User: The target is an ATP-cone domain-containing protein from Clostridium.

Target sequence: MKVIKRDGRIEEFVIDKVRTSLARTSDEAKNPLTDGDLKVIEERIMRDLMALKKDKIESRQIRDVILEKLNYCGFSGIARKYESRK

Starting minibinder: SDPAAERLLRRSIREGQKYIREEGRLKRMLRSGKLGRGQRRAVEAELARVRKAGRKYAMADLYMENYIEAQRAGDPEAARESWARAMAYLAQ

Backbone model:
């Protein structure tokens, strides 16, 4: 799976950045998810991305999928952080 | 396929959505500017409680989805583990 960046560059998608951000935010919110919990969230995000059935996905569409999952799980603080970086 | 698991997943999603809607309502109250300090503290406390309850259902949903996939893949150990984790969340 490839990502089309805003400037048109094509890069490999790296789900680890999402997991790292989730872990950091969970710690800051004093709401410690287990490593297993973080992994299941990552896996479900990846499945949602694969369900789009695209070999190249725009970075904004990936961001929208991630934000939707984070909001579903009640991690609106992380979702806001992702939003503010863009 | 496991119709009972799919039914439970649908119920859990529906229950979780109630908390998502309530979270939205509480956040709108906090942004309204119409709350005194004591009211704001009470709404913030309720928001924390609602978020915790909603996360319980959300995490159970994710593990139940993993259970369904593990069953389709013919992996009964992964299915059992995922189901156990989903049930542990729902029991909280």
């Amino acid at each position: 799976m490839k990502v089309i960046k805003r400037d048109g560059r094509i890069e490999e998608f790296v789900i680890d950045k999402v997991r790292t951000s989730l872990a950091r935010t969970s710690d800051e919110a004093k709401n410690p998810l287990t490593d297993g919990d973080l992994k299941v969230i990552e896996e479900r995000i990846m499945r949602d991305l694969m369900a789009l059935k695209k070999d190249k996905i725009e970075s904004r569409q990936i961001r929208d999928v991630i934000l939707e999952k984070l909001n579903y799980c009640g991690f609106s603080g992380i979702a806001r952080k992702y939003e503010s970086r863009k | 396929s496991d119709p009972a698991a799919e039914r439970l997943l649908r119920r859990s999603i529906r229950e979780g959505q109630k908390y998502i809607r309530e979270e939205g309502r509480l956040k709108r109250m906090l942004r309204s500017g119409k709350l005194g300090r004591g009211q704001r503290r009470a709404v913030e406390a309720e928001l924390a409680r609602v978020r915790k309850a909603g996360r319980k259902y959300a995490m159970a949903d994710l593990y139940m989805e993993n259970y369904i996939e593990a069953q389709r893949a013919g992996d009964p150990e992964a299915a059992r583990e995922s189901w156990a984790r989903a049930m542990a969340y729902l029991a909280q």

All structures and binding effects here are inferred by computation, not observed in experiments.

How would N66Q change the binder's engagement with the target?

Expert: It is predicted to weaken engagement sharply. Asn66, on the binder's second helix, hydrogen-bonds to the target's Glu43 and Arg44. Glutamine only grazes those residues and Val40, so its extra carbon probably puts the amide out of position. The starting design remains the running best.

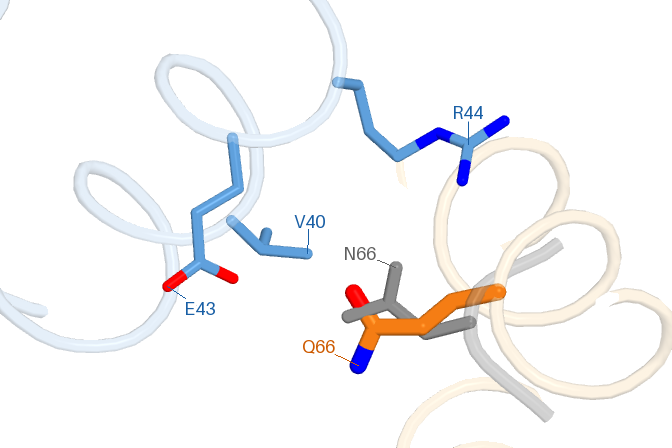
N66Q beside the target's Val40, Glu43 and Arg44, with the old side chain gray, the new one orange and target residues blue. In every panel, a dashed line is a polar contact in that particular model; the description keeps to bonds found in a majority of the models.

User: Predict the consequence of E69A for target engagement.

Expert: Probably much weaker engagement. The binder's Glu69, further along that helix, forms salt bridges with the target's Arg44 and Arg47. Alanine has neither the charge nor the reach for them, which may be why the mutant finds no reliable binding position.

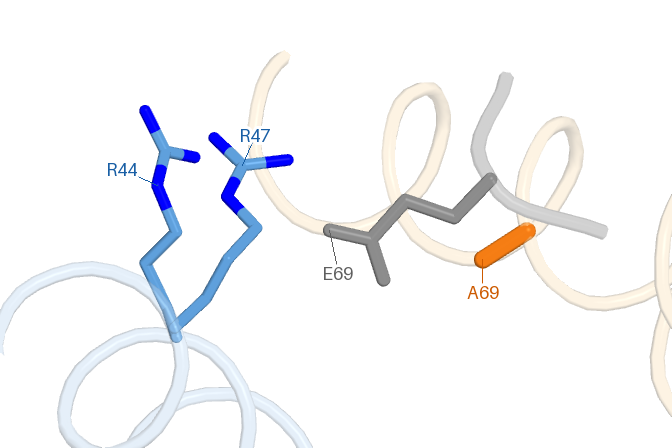
E69A with the target's Arg44 and Arg47.

User: Is M59F with Y63L a gain-of-affinity pair?

Expert: Yes, predicted affinity improves. On the binder's second helix, Met59 lies against the target's Asp37 and Ile41, and phenylalanine extends that contact to Val40, Cys73 and Phe75. Leu63 gives up tyrosine's hydrogen bonds to Gly36 and Asp37 but stays against Val40. The binder's Arg85 also gains a salt bridge with the target's Glu43.

Fuller nonpolar packing may outweigh the lost bonds, though neither swap can be credited separately. Both carry forward in the new running best.

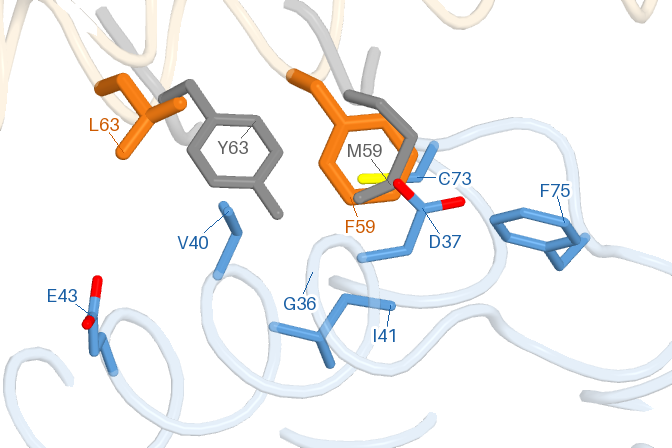
M59F and Y63L with the target's Gly36, Asp37, Val40, Ile41, Glu43, Cys73 and Phe75.

User: I'm worried F59D might wreck binding. Should I be?

Expert: Yes, binding is predicted to worsen greatly, with no dependable placement on the target. Aspartate replaces the binder's ring with a small charged group facing a mostly nonpolar patch. Lost packing and repulsion from the target's Asp37 are both plausible causes.

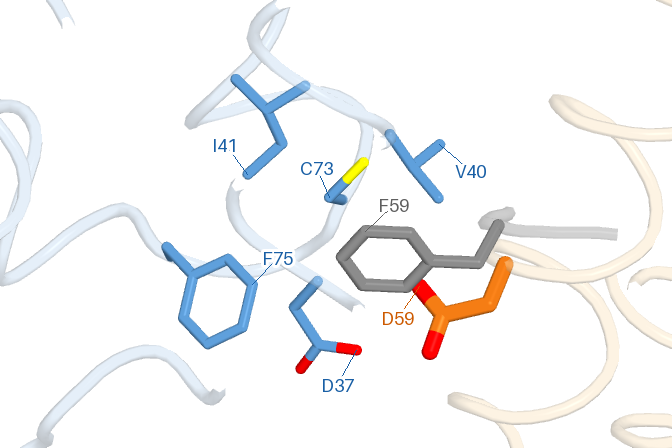
F59D overlaid on the earlier pose, with the target's Asp37, Val40, Ile41, Cys73 and Phe75.

User: How would L63Y with E69D change engagement?

Expert: The pair is predicted to weaken it greatly. The restored Tyr63 touches the target's Val40 without recovering its original hydrogen bonds, while the shorter Asp69 still pairs with Arg44 and Arg47. On the binder's third helix, Arg85 loses its bridge to Glu43 and Tyr89 leaves Val40. That may contribute, but it can't be assigned to either swap.

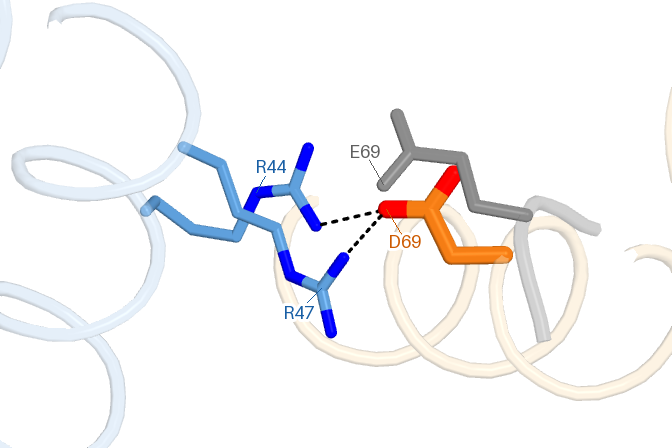
E69D with the target's Arg44 and Arg47.

User: Predict the consequence of F59M with L62R.

Expert: Probably far weaker engagement, and the binding position becomes uncertain. The binder's Leu62, midway along the contact helix, rests on the target's Val40, Arg44 and Tyr72. Arginine there would bring positive charge close to Arg44, while Met59 gives up the ring's broad packing. Either could hurt.

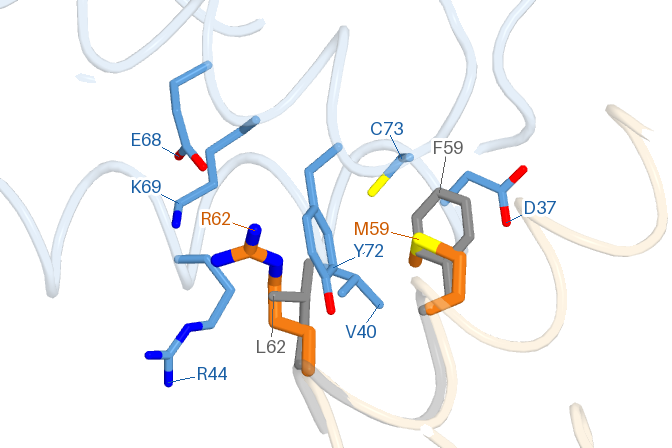
L62R and F59M overlaid on the earlier pose, with target residues including Asp37, Val40, Arg44 and Tyr72.

User: Is L63K with E69D a gain-of-affinity pair?

Expert: No, it greatly reduces predicted affinity. Lys63 keeps contact with the target's Val40 and pairs with Glu43, but the binder's Arg85 loses that same partner. Asp69 holds Arg44 without Arg47, and the binder's Tyr89 loses its hydrogen bond to Asp37. The new salt bridge seems to displace an existing one while other links give way.

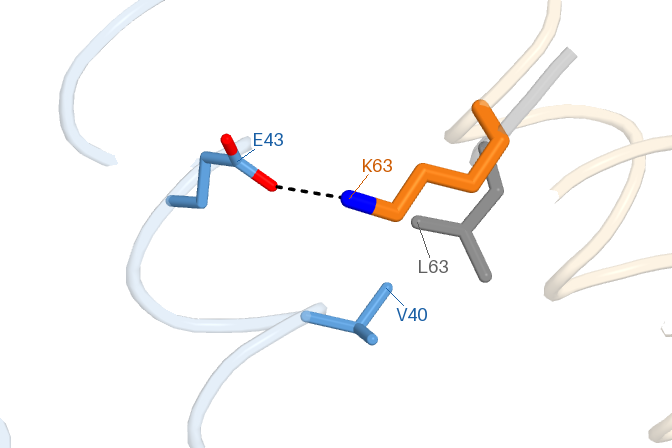
L63K with the target's Val40 and Glu43.

User: Should I worry that L62Q might wreck binding?

Expert: Yes, predicted binding is much worse, and no convincing complex emerges. Glutamine is close to leucine in size but sets a polar amide against the target's Val40 and Tyr72. Since this swap comes alone, it suggests that binder position 62 needs a nonpolar side chain.

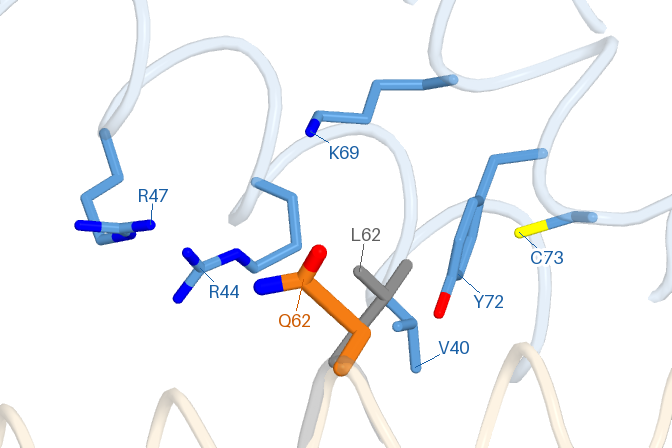
L62Q overlaid on the earlier pose, with target residues including Val40, Arg44, Tyr72 and Cys73.

User: How would R55E with L63A change engagement?

Expert: They are expected to weaken it severely, leaving the binder without a settled position. Its Arg55, on the second helix, hydrogen-bonds to the backbone of Gly74 and leans on Phe75 in a target loop. Glutamate cannot donate that bond, and Ala63 offers the target's Val40 much less surface than leucine. Their separate costs are unknown.

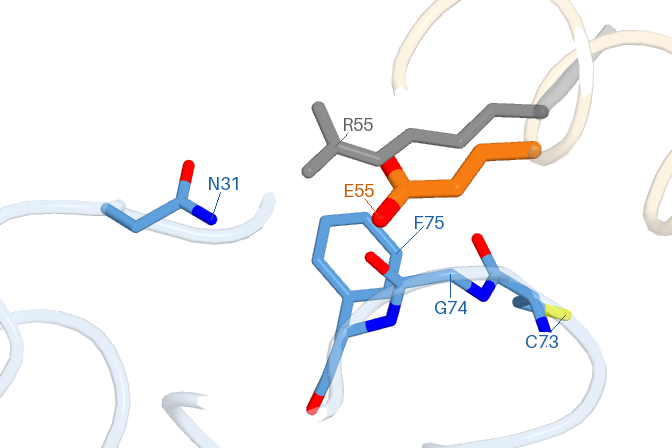
R55E overlaid on the earlier pose, with the target's Asn31, Cys73, Gly74 and Phe75.

User: Predict the consequence of R55M with A58K.

Expert: Probably weaker engagement. Met55 stays against the target's Phe75 but drops the bond to Gly74. A helical turn away, Lys58 keeps alanine's contacts with the target's Tyr72 and Cys73 and adds a hydrogen bond to Tyr72's backbone. The trade seems unfavorable, though lysine's bulk could also matter.

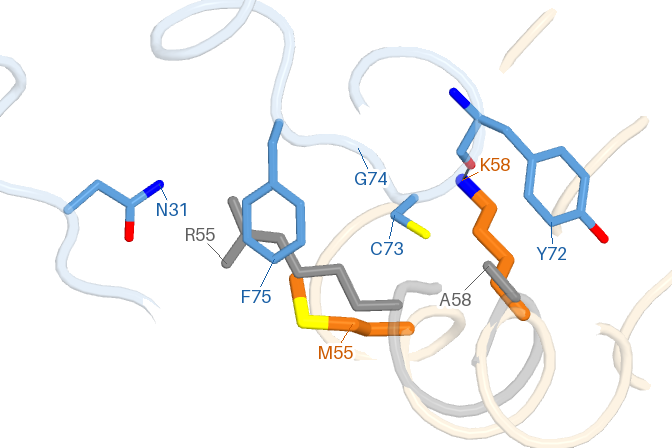
A58K and R55M with the target's Asn31, Tyr72, Cys73, Gly74 and Phe75.

User: Is R51Q with R55L a gain-of-affinity pair?

Expert: No, predicted affinity falls steeply, and the binder's placement is unreliable. Its Arg51, earlier on the second helix, only brushes the target's Ser76, so little direct contact is at stake there. Leu55 cannot make arginine's bond to Gly74. That loss is a candidate explanation, as is the removal of positive charge at both positions.

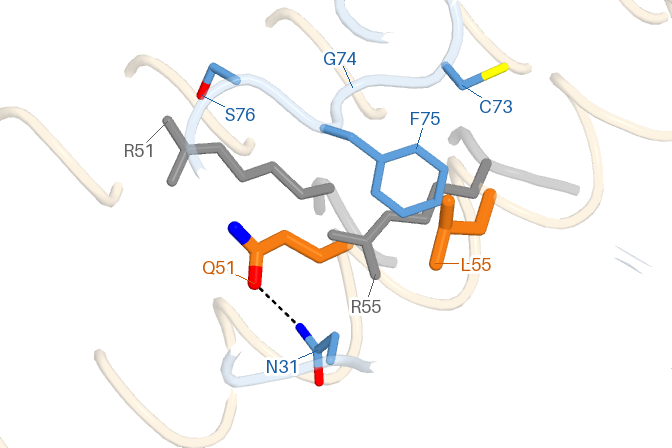
R55L and R51Q with the target's Asn31, Cys73, Gly74, Phe75 and Ser76.

User: I'm worried about A58S with R85Y. Should I be?

Expert: Yes, binding is predicted to worsen substantially. The more polar Ser58 keeps the target's Cys73 but loses Tyr72. Tyr85 makes no consistent target contact, whereas arginine pairs with Glu43. Losing packing and a salt bridge together plausibly explains the drop.

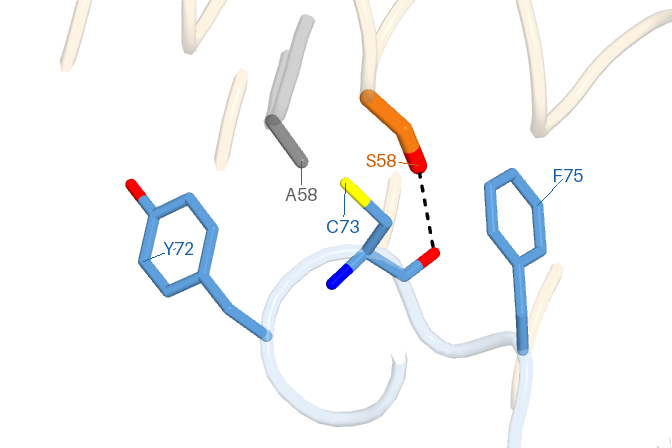
A58S with the target's Tyr72, Cys73 and Phe75.

User: How would A58S with L63Y change engagement?

Expert: It is predicted to weaken greatly, with no trustworthy binding position. Ser58 brings a hydroxyl to where alanine meets the target's Tyr72 and Cys73, and Tyr63 brings a larger ring to Val40. Each appears in an earlier unfavorable pair, but neither is tested alone.

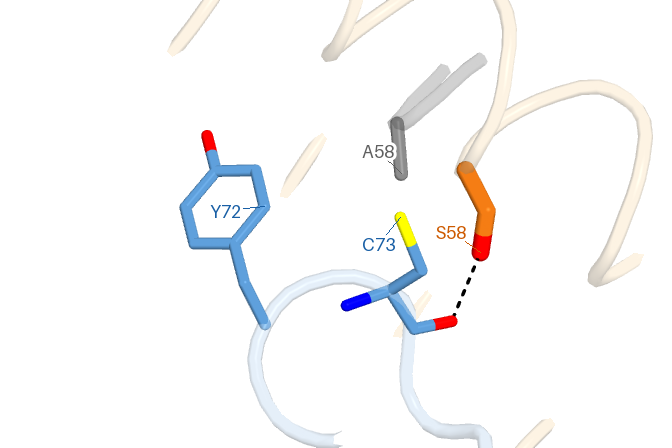
A58S with the target's Tyr72 and Cys73.

User: Predict the consequence of R55Y with R85L.

Expert: Probably weaker engagement. Tyr55 loses arginine's hold on the target's Gly74 and Phe75 and only skims Asp37. Leu85 cannot pair with the target's Glu43 and just grazes Val40. Neither uncharged replacement seems to make up for the arginine it removes.

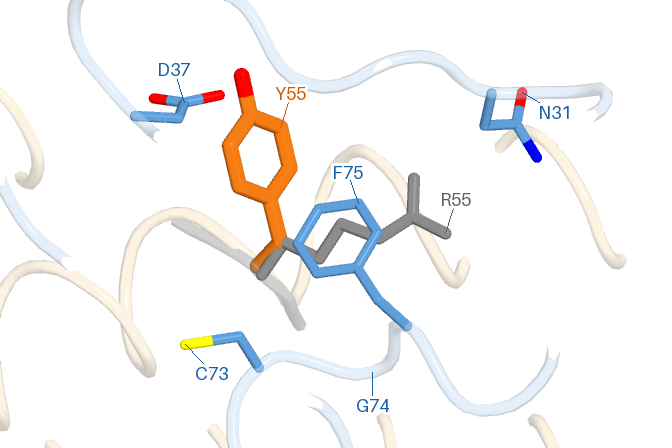
R55Y with the target's Asn31, Asp37, Cys73, Gly74 and Phe75.

User: Is L62I a gain-of-affinity substitution?

Expert: No, it reduces predicted affinity. Isoleucine keeps the target's Val40 and Arg44 but touches Cys73 in place of Tyr72. It is just as nonpolar as leucine and branches closer to the backbone, so shape probably matters here too.

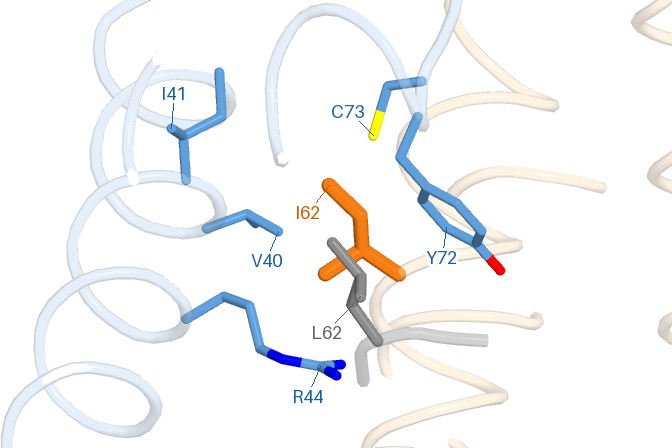
L62I with the target's Val40, Ile41, Arg44, Tyr72 and Cys73.

User: Should I worry about L63W with Y89A?

Expert: Yes, the model expects much worse binding and gives no firm placement. The binder's Tyr89 hydrogen-bonds to the target's Asp37 and rests on Val40, and alanine is too short to replace it. Tryptophan at 63 may also crowd Val40, though the effects can't be separated.

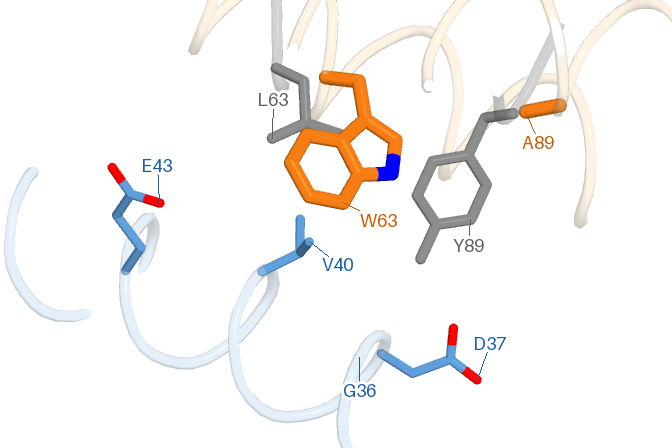
L63W and Y89A with the target's Gly36, Asp37, Val40 and Glu43.

User: How would L63I change engagement?

Expert: It is predicted to weaken it. Isoleucine touches the target's Val40 as leucine does, and the binder's Glu65 even gains contact with Arg44. The contacts don't explain the decline, though isoleucine's poorer fit in helices might contribute.

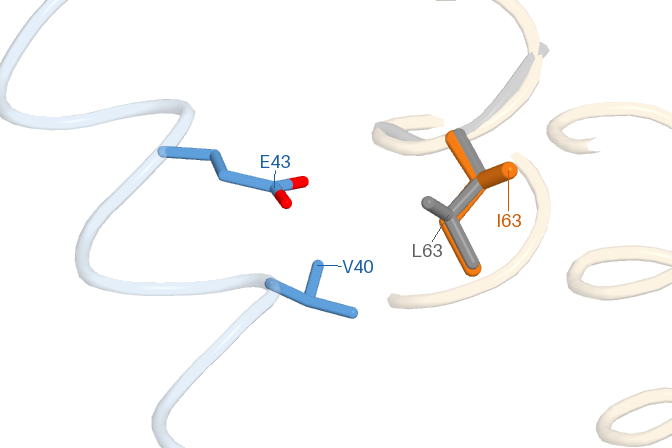
L63I with the target's Val40 and Glu43.

User: Predict the consequence of I20T with D61M.

Expert: Probably much stronger engagement. On the binder's second helix, Met61 gives up aspartate's hydrogen bond to the target's Tyr72 but still lies against it. On the first helix, Ile20 has no steady target contact, and threonine only brushes Gly74. The binder's Arg51 and Arg55 gain contacts with Asn31 in a target loop, while Arg55 releases Gly74. The binder's Ala58 also leaves Tyr72, and Phe59 leaves Cys73.

A nonpolar partner may suit Tyr72's ring better, and the shift toward Asn31 may help, but neither swap is isolated. Both join the running best.

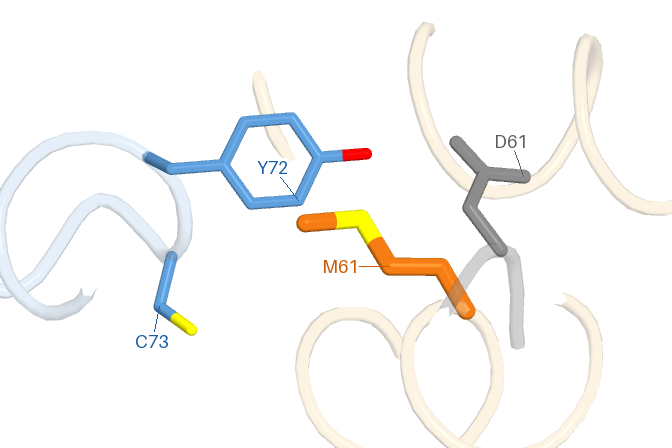
D61M with the target's Tyr72 and Cys73.

User: Is N66K a gain-of-affinity substitution?

Expert: Yes, predicted affinity improves. In the running best, Asn66 hydrogen-bonds to the target's Arg44 and touches Arg47. Lysine instead lies along Arg44 and forms a salt bridge with Glu43. Glutamine fares badly here in the starting design, so the benefit probably comes from a charge that can reach Glu43, beyond mere added length. The swap is kept.

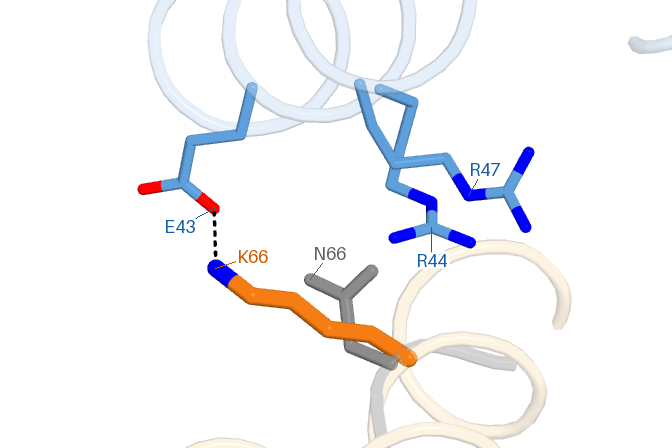
N66K with the target's Glu43, Arg44 and Arg47.

User: Which design comes out best overall?

Expert: The one carrying I20T, M59F, D61M, Y63L and N66K. It is predicted to bind far better than the start, with a confidently modelled interface.

Its sequence: SDPAAERLLRRSIREGQKYTREEGRLKRMLRSGKLGRGQRRAVEAELARVRKAGRKYAFAMLLMEKYIEAQRAGDPEAARESWARAMAYLAQ

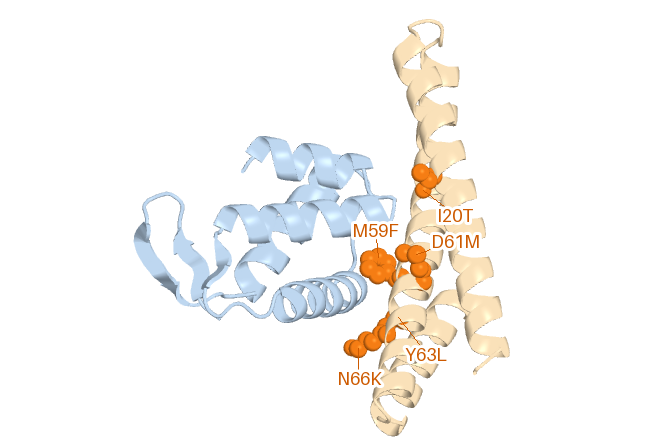
The final complex, with the target pale blue, the binder pale orange and side chains that differ from the start as orange spheres.

User: What does this target want from a binder?

Expert: The predictions favor a helix with a closely fitted nonpolar face. The binder's Phe59 covers the target's Leu33, Val40, Ile41 and Phe75, while Leu62 sits among Val40, Ile41, Arg44, Tyr72 and Cys73. Beside them, Leu63 meets Val40, Met61 meets Tyr72, and the small Ala58 meets Cys73 and Phe75.

Around that core, they favor matched charges and hydrogen bonds. The binder's Glu69 pairs with the target's Arg44 and Arg47, and its Lys66 and Arg85 pair with Glu43. Its Arg51 and Arg55 hold the loop around Asn31, Glu65 bonds to Tyr72, and Tyr89 bonds to Asp37.

Single swaps argue against aspartate at 59, glutamine at 62 or 66, alanine at 69, and isoleucine at 62 or 63. The preferences at 51, 55, 58, 61, 85 and 89 are less certain, because those positions change only in pairs.